The target is a DNA-binding transcriptional regulator of the MarR family.

Target sequence: MSSPGMPDPMAKRLGYALKRAQHALRTWMDETLRHLDLTTPQYAALSAIELDPGISSAALARAAFVTPPTMQGIVTNLERAGLLKRSSDLSHGRILRSELTRKGAKKLQEAHVRVEKIEAIAASFLSPEEIRNLAAQLIACADAFGAANPSRSAGKASKARSIDSMTLRKSRP

The site is mostly helical, with hydrophobic patches bordered by charged residues. The starting design, a 67-residue minibinder, meets it with two helices.

Starting sequence: PSENGKPTPEERRKLRAYMLALWVLYAGELADILLDPGASEEEKARRAAEAYEAFREQEGKIERRLQ

Co-folded model of the target and the binder:
Amino acid sequence: MSSPGMPDPMAKRLGYALKRAQHALRTWMDETLRHLDLTTPQYAALSAIELDPGISSAALARAAFVTPPTMQGIVTNLERAGLLKRSSDLSHGRILRSELTRKGAKKLQEAHVRVEKIEAIAASFLSPEEIRNLAAQLIACADAFGAANPSRSAGKASKARSIDSMTLRKSRP
Amino acid sequence: PSENGKPTPEERRKLRAYMLALWVLYAGELADILLDPGASEEEKARRAAEAYEAFREQEGKIERRLQ
Repeated sequence: MSSPGMPDPMAKRLGYALKRAQHALRTWMDETLRHLDLTTPQYAALSAIELDPGISSAALARAAFVTPPTMQGIVTNLERAGLLKRSSDLSHGRILRSELTRKGAKKLQEAHVRVEKIEAIAASFLSPEEIRNLAAQLIACADAFGAANPSRSAGKASKARSIDSMTLRKSRP
Repeated sequence: PSENGKPTPEERRKLRAYMLALWVLYAGELADILLDPGASEEEKARRAAEAYEAFREQEGKIERRLQ
């Protein structure tokens, strides 16, 4: 459909709008967290550990949208700062579990307060209905990207190929 | 204050704060994927699907706690 060198005008408007909004929110979040000596990926990592103690290093990297080597550096820096501790779960390093220290938990709670205020301020110019509509549309965009993935469609369609014994229907690629 | 399973105001604050950070990181990653001039459309689709799965996994954990 779209040329490789010139994106669809509609897709360009969506991508640009998302990038501009994301950049502004990321910048605000980075500045807010800097007062606590945290980066946004560090905050996300601490939050993921709080929510899911025992989360694997690979899952943590995915949750923070960084590469596994980058996440290893993040965890190492957080450990050096005294915000988390790592220990072997099955002895001798088979599985490393990250736990928040008391210092880490305290700093994370202050971070939660500050980050939550960003959203409240950003949303103050919209009515509750406008916020709901915008959120629903953004979620629909995210779902559309997931649904376009052939592997997801195939994985979800266990009954979709319900034989088509009468009329053969081919699933999408 | 809660009836079975309802989060406290403090728990809601924490979950909303994390959701914002998660969204910010996901949207940035998605934009980077879509705008990568060196990636084929197939590669962009694969990376976008992986990023979406990672986002949905954490979002699901948060949503279950917010119910």

Binder helix 1 runs from target E50, H112 and E116, past M29, Y43 and A44, to Q22. Helix 2 lies along target F65, A63, L51 and D52. All structures and binding outcomes here come from computation, not measurement. Each trial applies swaps to the reference, the best design up to that point.

## Trial 1: positions 21 and 56

Following A21P/R56F, the binder is predicted to bind much more weakly. P21 touches target M29 and Y43 as alanine does, but the pose shifts, possibly because proline strains helix 1. Binder position 56 only grazes the target in either form. The starting design remains the reference.

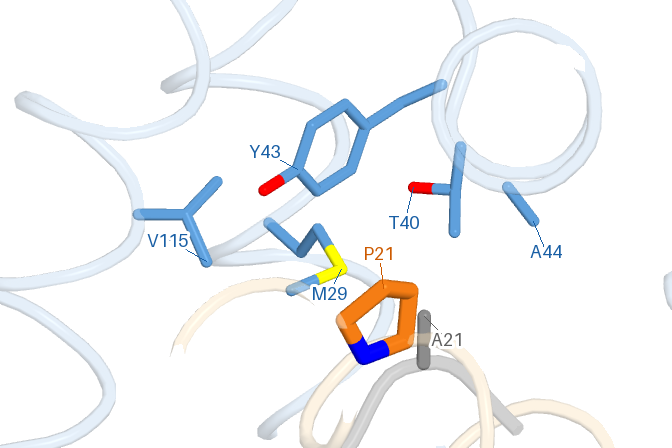
A21P near target M29, T40 and Y43, with the old side chain gray, the new one orange and target residues blue. Throughout, dashed lines are the polar contacts of just the one model drawn; the discussion ignores those that don't recur across predictions.

## Trial 2: positions 21 and 61

When A21S/K61F is introduced into the reference, predicted binding is weakened. S21 still sits against target M29 and Y43, where a hydroxyl may be unwelcome. F61 keeps contact with target L51 but cannot form lysine's salt bridge to target D52. New contacts farther along helix 1 evidently do not compensate, and neither swap is kept.

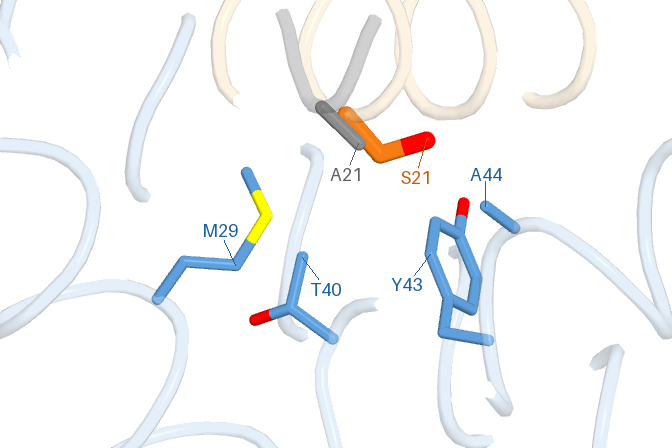
A21S beside target M29, T40, Y43 and A44.

## Trial 3: positions 58, 62 and 65

The computed verdict on Q58L/I62R/R65M is greatly reduced binding. L58 adds contact with target F65, and R62 settles against target L51. M65, however, loses arginine's hydrogen bond to the backbone of that leucine, and the binder moves. Trading a polar contact away while placing a charge against leucine may be costly. The set is dropped.

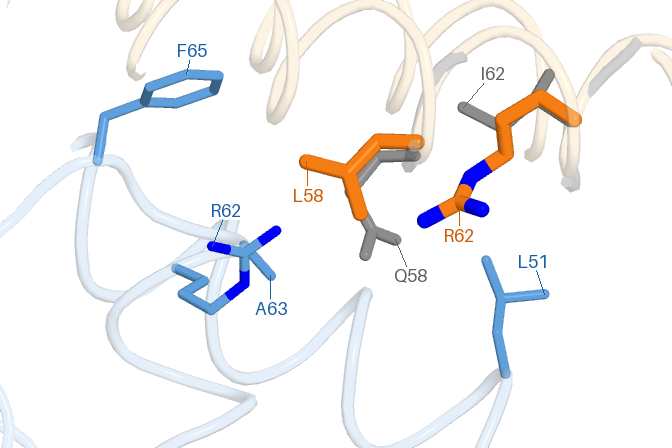
Q58L and I62R near target L51, A63 and F65, with the old binder laid onto the new pose.

## Trial 4: positions 3, 24 and 31

When introduced into this binder, E3P/V24I/A31L improves predicted binding. I24 retains valine's backbone hydrogen bond to target Q22 and its contacts with target L25 and R26, and also reaches target M29. Where A31 only brushes target K19, L31 rests against target L18, K19 and Q22, and neighbouring binder D32 gains a salt bridge to K19. Loop position 3 makes no lasting contact before or after.

Fuller hydrophobic packing is a plausible explanation, though no swap is tested alone. All three are carried forward as the new reference.

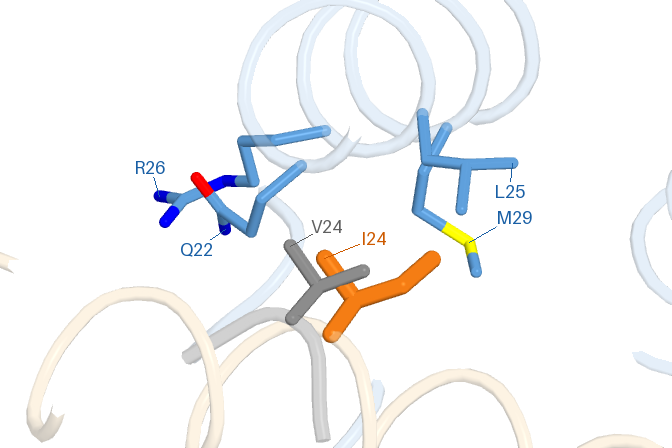
V24I with target Q22, L25, R26 and M29.

## Trial 5: positions 15, 25 and 61

Following L15N/L25F/K61N, the binder is expected to bind far more weakly. F25 adds target P41 and A44 to leucine's contacts with T40, A64 and F65, but the pose changes, so the ring may be crowding this patch. N61 loses the salt bridge to target D52 and, like position 15 in either form, hardly reaches target L51. The reference stands.

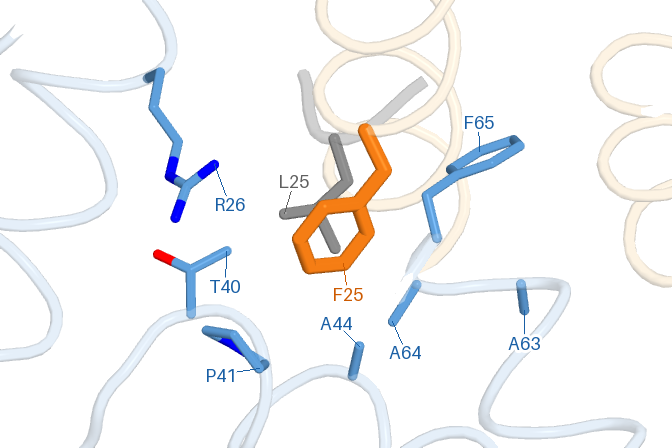
L25F among target T40, P41, A44, A64 and F65.

## Trial 6: positions 20 and 28

When L20N/G28P enters the reference, modelled binding is severely weakened. L20 lies against target M29, I118 and E119, whereas polar N20 loses both hydrophobic partners. P28 presses closer to target Q22 but may distort helix 1. The binder shifts and its D32 parts from target K19. Either swap could be responsible, and both are discarded.

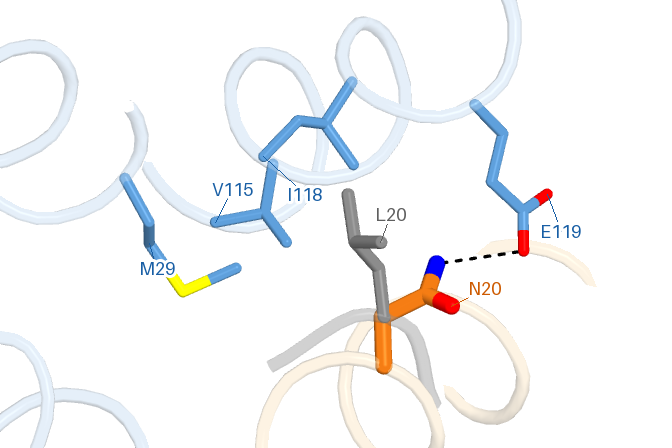
L20N near target M29, V115, I118 and E119.

## Trial 7: positions 14 and 24

The verdict on K14M/I24F is a large drop in predicted binding. M14 gives up lysine's salt bridge to target E50 and hydrogen bond to target Q109. F24 reaches target I118 but loses target R26 and the backbone bond to Q22, while binder L20 comes away from target M29. Lost charge pairing and excess bulk may both contribute. Neither swap is retained.

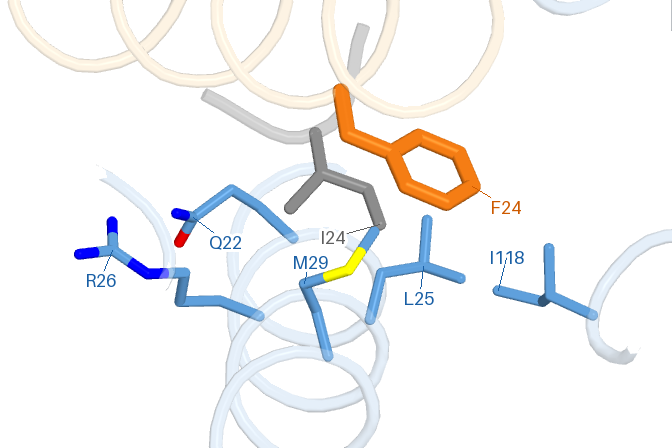
I24F with target Q22, L25, R26, M29 and I118.

## Trial 8: positions 18, 56 and 61

Introduced into this binder, Y18W/R56E/K61A greatly impairs predicted binding. W18 keeps target S47 and A48 and exchanges target A44 for L51. A61 loses both the salt bridge to target D52 and the contact with L51, while position 56 stays off the interface. Losing lysine is the clearest change, though the larger ring may also matter. The reference is unchanged.

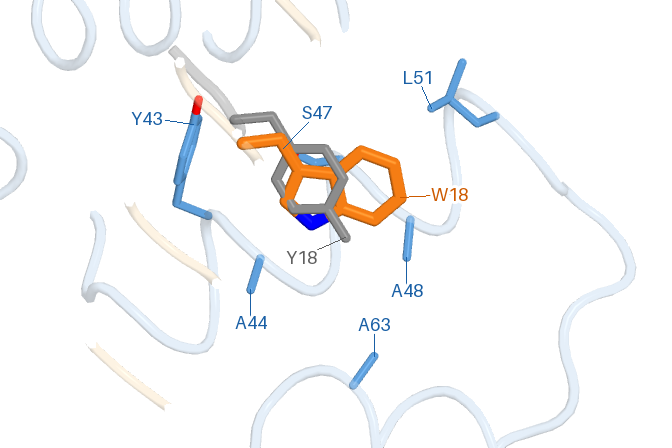
Y18W beside target A44, S47, A48 and L51.

## Trial 9: positions 14, 24 and 65

Following K14Q/I24Y/R65F, computed binding is much weaker. Q14 preserves the hydrogen bond to target Q109 but not the salt bridge to E50. Y24 loses target Q22 and R26, as phenylalanine does. The new ring at binder position 65 touches target L51 without bonding to its backbone. Each swap removes a polar interaction, which may add up, and none is kept.

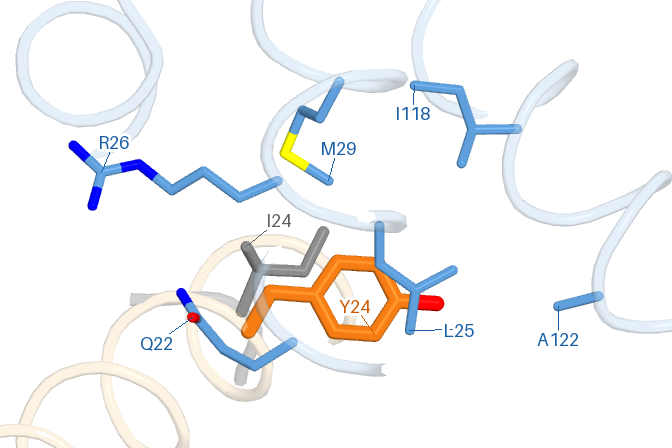
I24Y near target Q22, L25, R26 and M29.

## Trial 10: positions 17 and 32

When A17H/D32E is introduced into the reference, predicted binding is weakened. A17 fits against target H112 and V115, while H17 forms hydrogen bonds to the H112 backbone and target E119 in an altered pose. E32 keeps aspartate's charge but loses its salt bridge to target K19. The new bonds may not repay that loss and the room histidine needs. The pair is set aside.

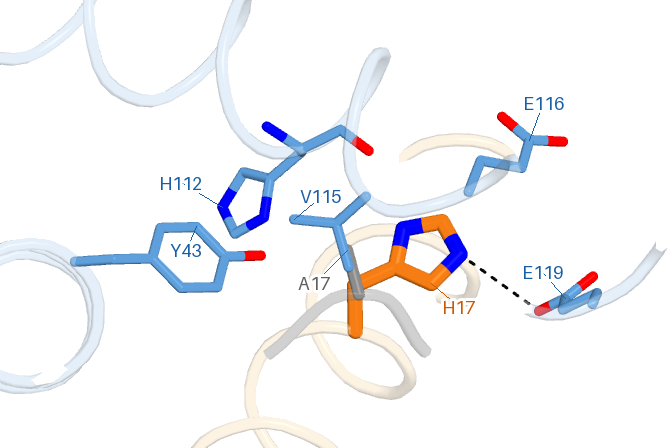
A17H with target H112, V115, E116 and E119.

## Trial 11: positions 23, 25 and 26

The modelled verdict on W23L/L25Y/Y26F is sharply reduced binding. Y25 gains target R26 and P41 but leaves A64. F26 keeps target F65 and adds A142, and position 23 has no stable contact either way. Binder Y18 and I24 lose target A44 and M29, respectively, so a bulky residue at 25 may be unsettling helix 1. The reference stays.

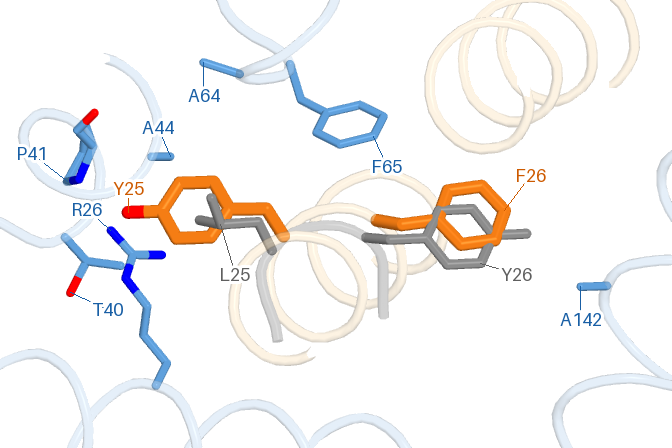
L25Y and Y26F near target R26, T40, P41, F65 and A142.

## Trial 12: positions 25 and 42

In this binder, L25V/E42L is predicted to impair binding severely. Of leucine's target partners T40, A64 and F65, valine retains only F65, and the pose shifts. Position 42 does not engage the target before or after. Valine is probably too short, although an indirect effect of E42L cannot be excluded. Both swaps are dropped.

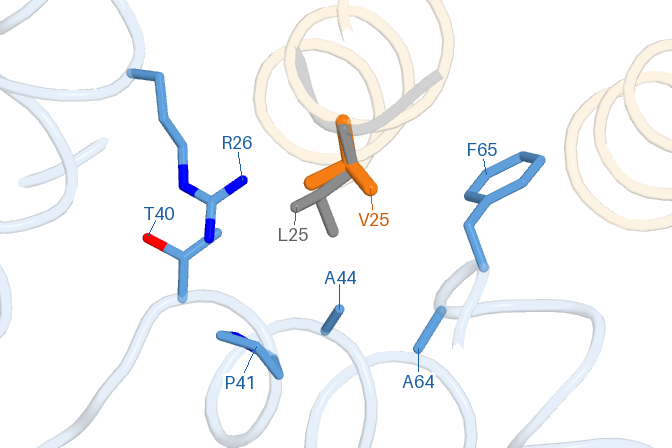
L25V beside target T40, A64 and F65.

## Trial 13: positions 24 and 25

Following I24P/L25F, the binder is predicted to bind far more weakly. It cannot be placed reliably on the target, so there are no new contacts to explain the result. Proline within helix 1 and a larger ring beside it could both disturb the fit, but that is conjecture. The reference holds.

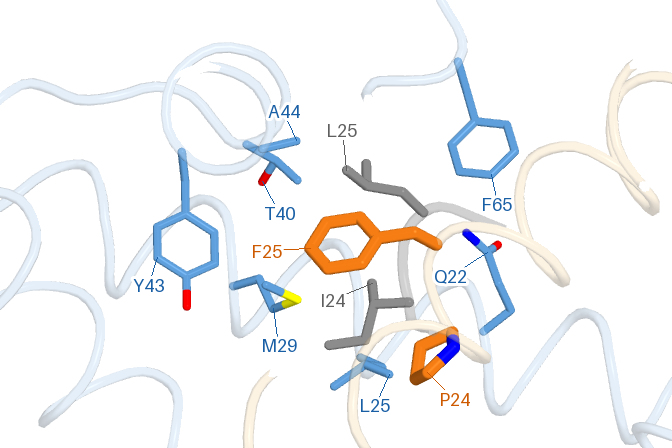
I24P and L25F with target Q22, M29, T40 and F65.

## Trial 14: positions 15, 24 and 28

When L15W/I24V/G28S is introduced into the reference, predicted binding is left essentially unchanged. W15 lies against target E50 and L51, and S28 hydrogen-bonds to target Q22 and R26, where the old residues make only glancing contact. In the shifted pose, V24 lacks the backbone bond to Q22, binder L25 leaves target A64, and binder L31 and D32 lose target K19. Gains and losses appear to cancel, and the swaps are not adopted.

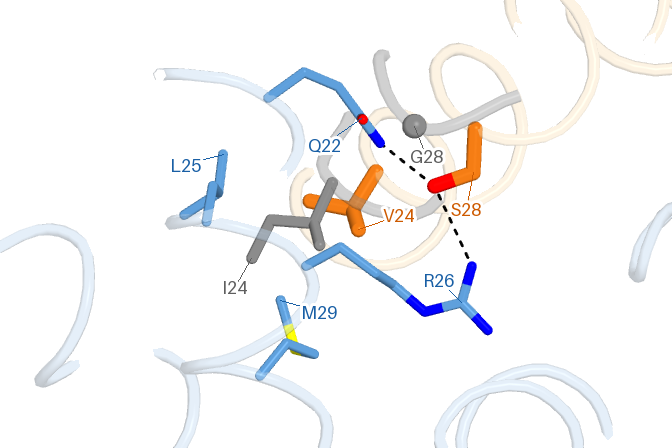
I24V and G28S near target Q22, L25, R26 and M29.

## Trial 15: positions 18 and 62

The verdict on Y18H/I62W is much weaker predicted binding. H18 gains a hydrogen bond to target S47 and trades target A44 for L51, which W62 also contacts more fully than isoleucine does. The binder moves, gaining a salt bridge from its R16 to target E119 and losing the one from its D32 to target K19. These contacts do not readily explain so large a drop. Neither swap is kept.

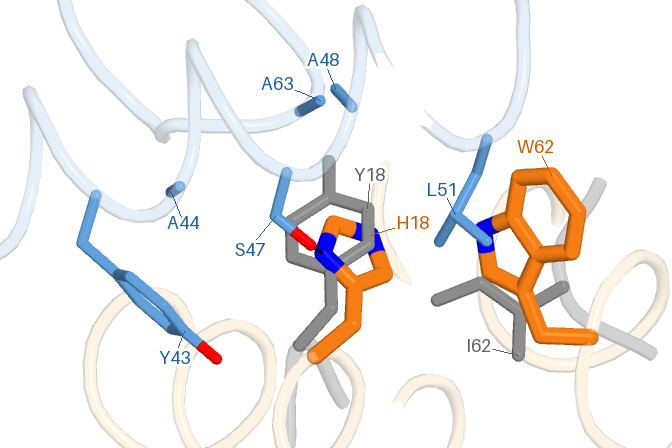
Y18H and I62W with target A44, S47, A48 and L51.

## Trial 16: positions 22 and 51

When introduced into this binder, L22F/A51Y improves predicted binding. L22 touches target F65, whereas F22 lies across target A44, S47, A48 and L51. Y51 keeps alanine's contact with target F65, now with an aromatic ring. As the pose adjusts, binder Y18 leaves target A44 and A48 and reaches L108. Binder R16 pairs with target E119, and binder R65 loses its bond to the target L51 backbone.

The two rings may cover the hydrophobic surface more fully, though their contributions are not separated. Both are carried forward.

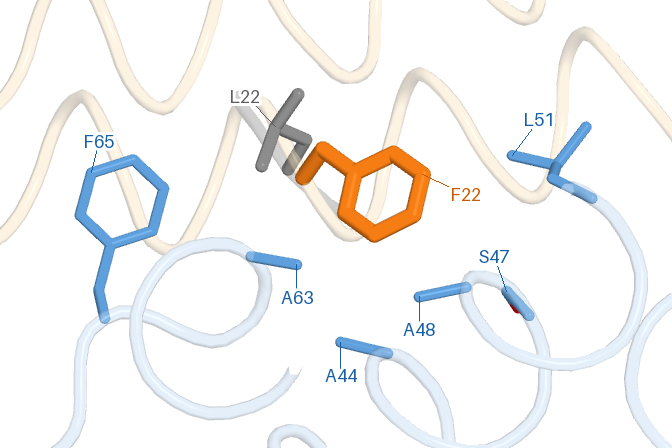
L22F among target A44, S47, A48, L51 and F65.

The best design overall is the trial 16 binder, which carries E3P/L22F/V24I/A31L/A51Y. It is predicted to bind better than the start, and its interface is modelled with confidence.

Final sequence: PSPNGKPTPEERRKLRAYMLAFWILYAGELLDILLDPGASEEEKARRAAEYYEAFREQEGKIERRLQ

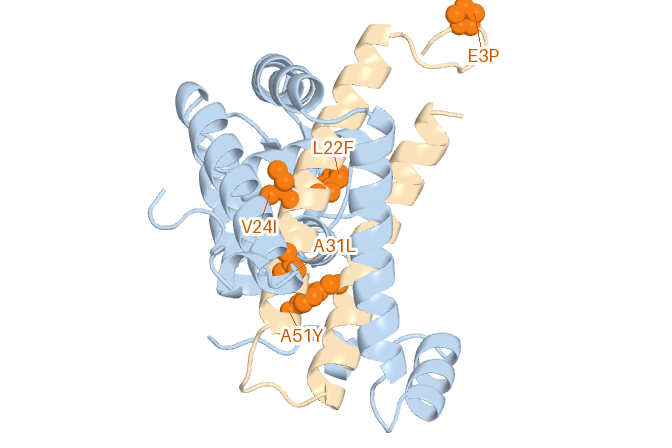
The whole final complex, with the target pale blue, the binder pale orange and side chains that differ from the start as orange spheres.

## What this target wants from a binder

The predictions favor a closely sized hydrophobic face on helix 1. Small A17 and A21 fit against target H112/V115 and M29/Y43. Aliphatic L20 and I24 share target M29, with valine also workable at 24. Binder L25 spans target T40, A64 and F65, and every design replacing it fares far worse. Larger side chains appear welcome elsewhere: phenylalanine at 22 against target A44 and A48, leucine at 31 against target L18 and K19, and tyrosine at 51 against target F65.

Around this face, the predictions favor complementary charges: binder K14 and R65 with target E50, binder K61 with target D52, binder R13 and R16 with target E116 and E119, and binder D32 with target K19.

They argue against proline within helix 1, polar residues at binder positions 17, 20 and 21, rings at 24 or 25, valine at 25, replacing Y18, and removing the positive charge at 14, 61 or 65. Added contacts alone do not guarantee better predicted binding. Because every trial combines swaps, each of these single-position preferences remains an inference.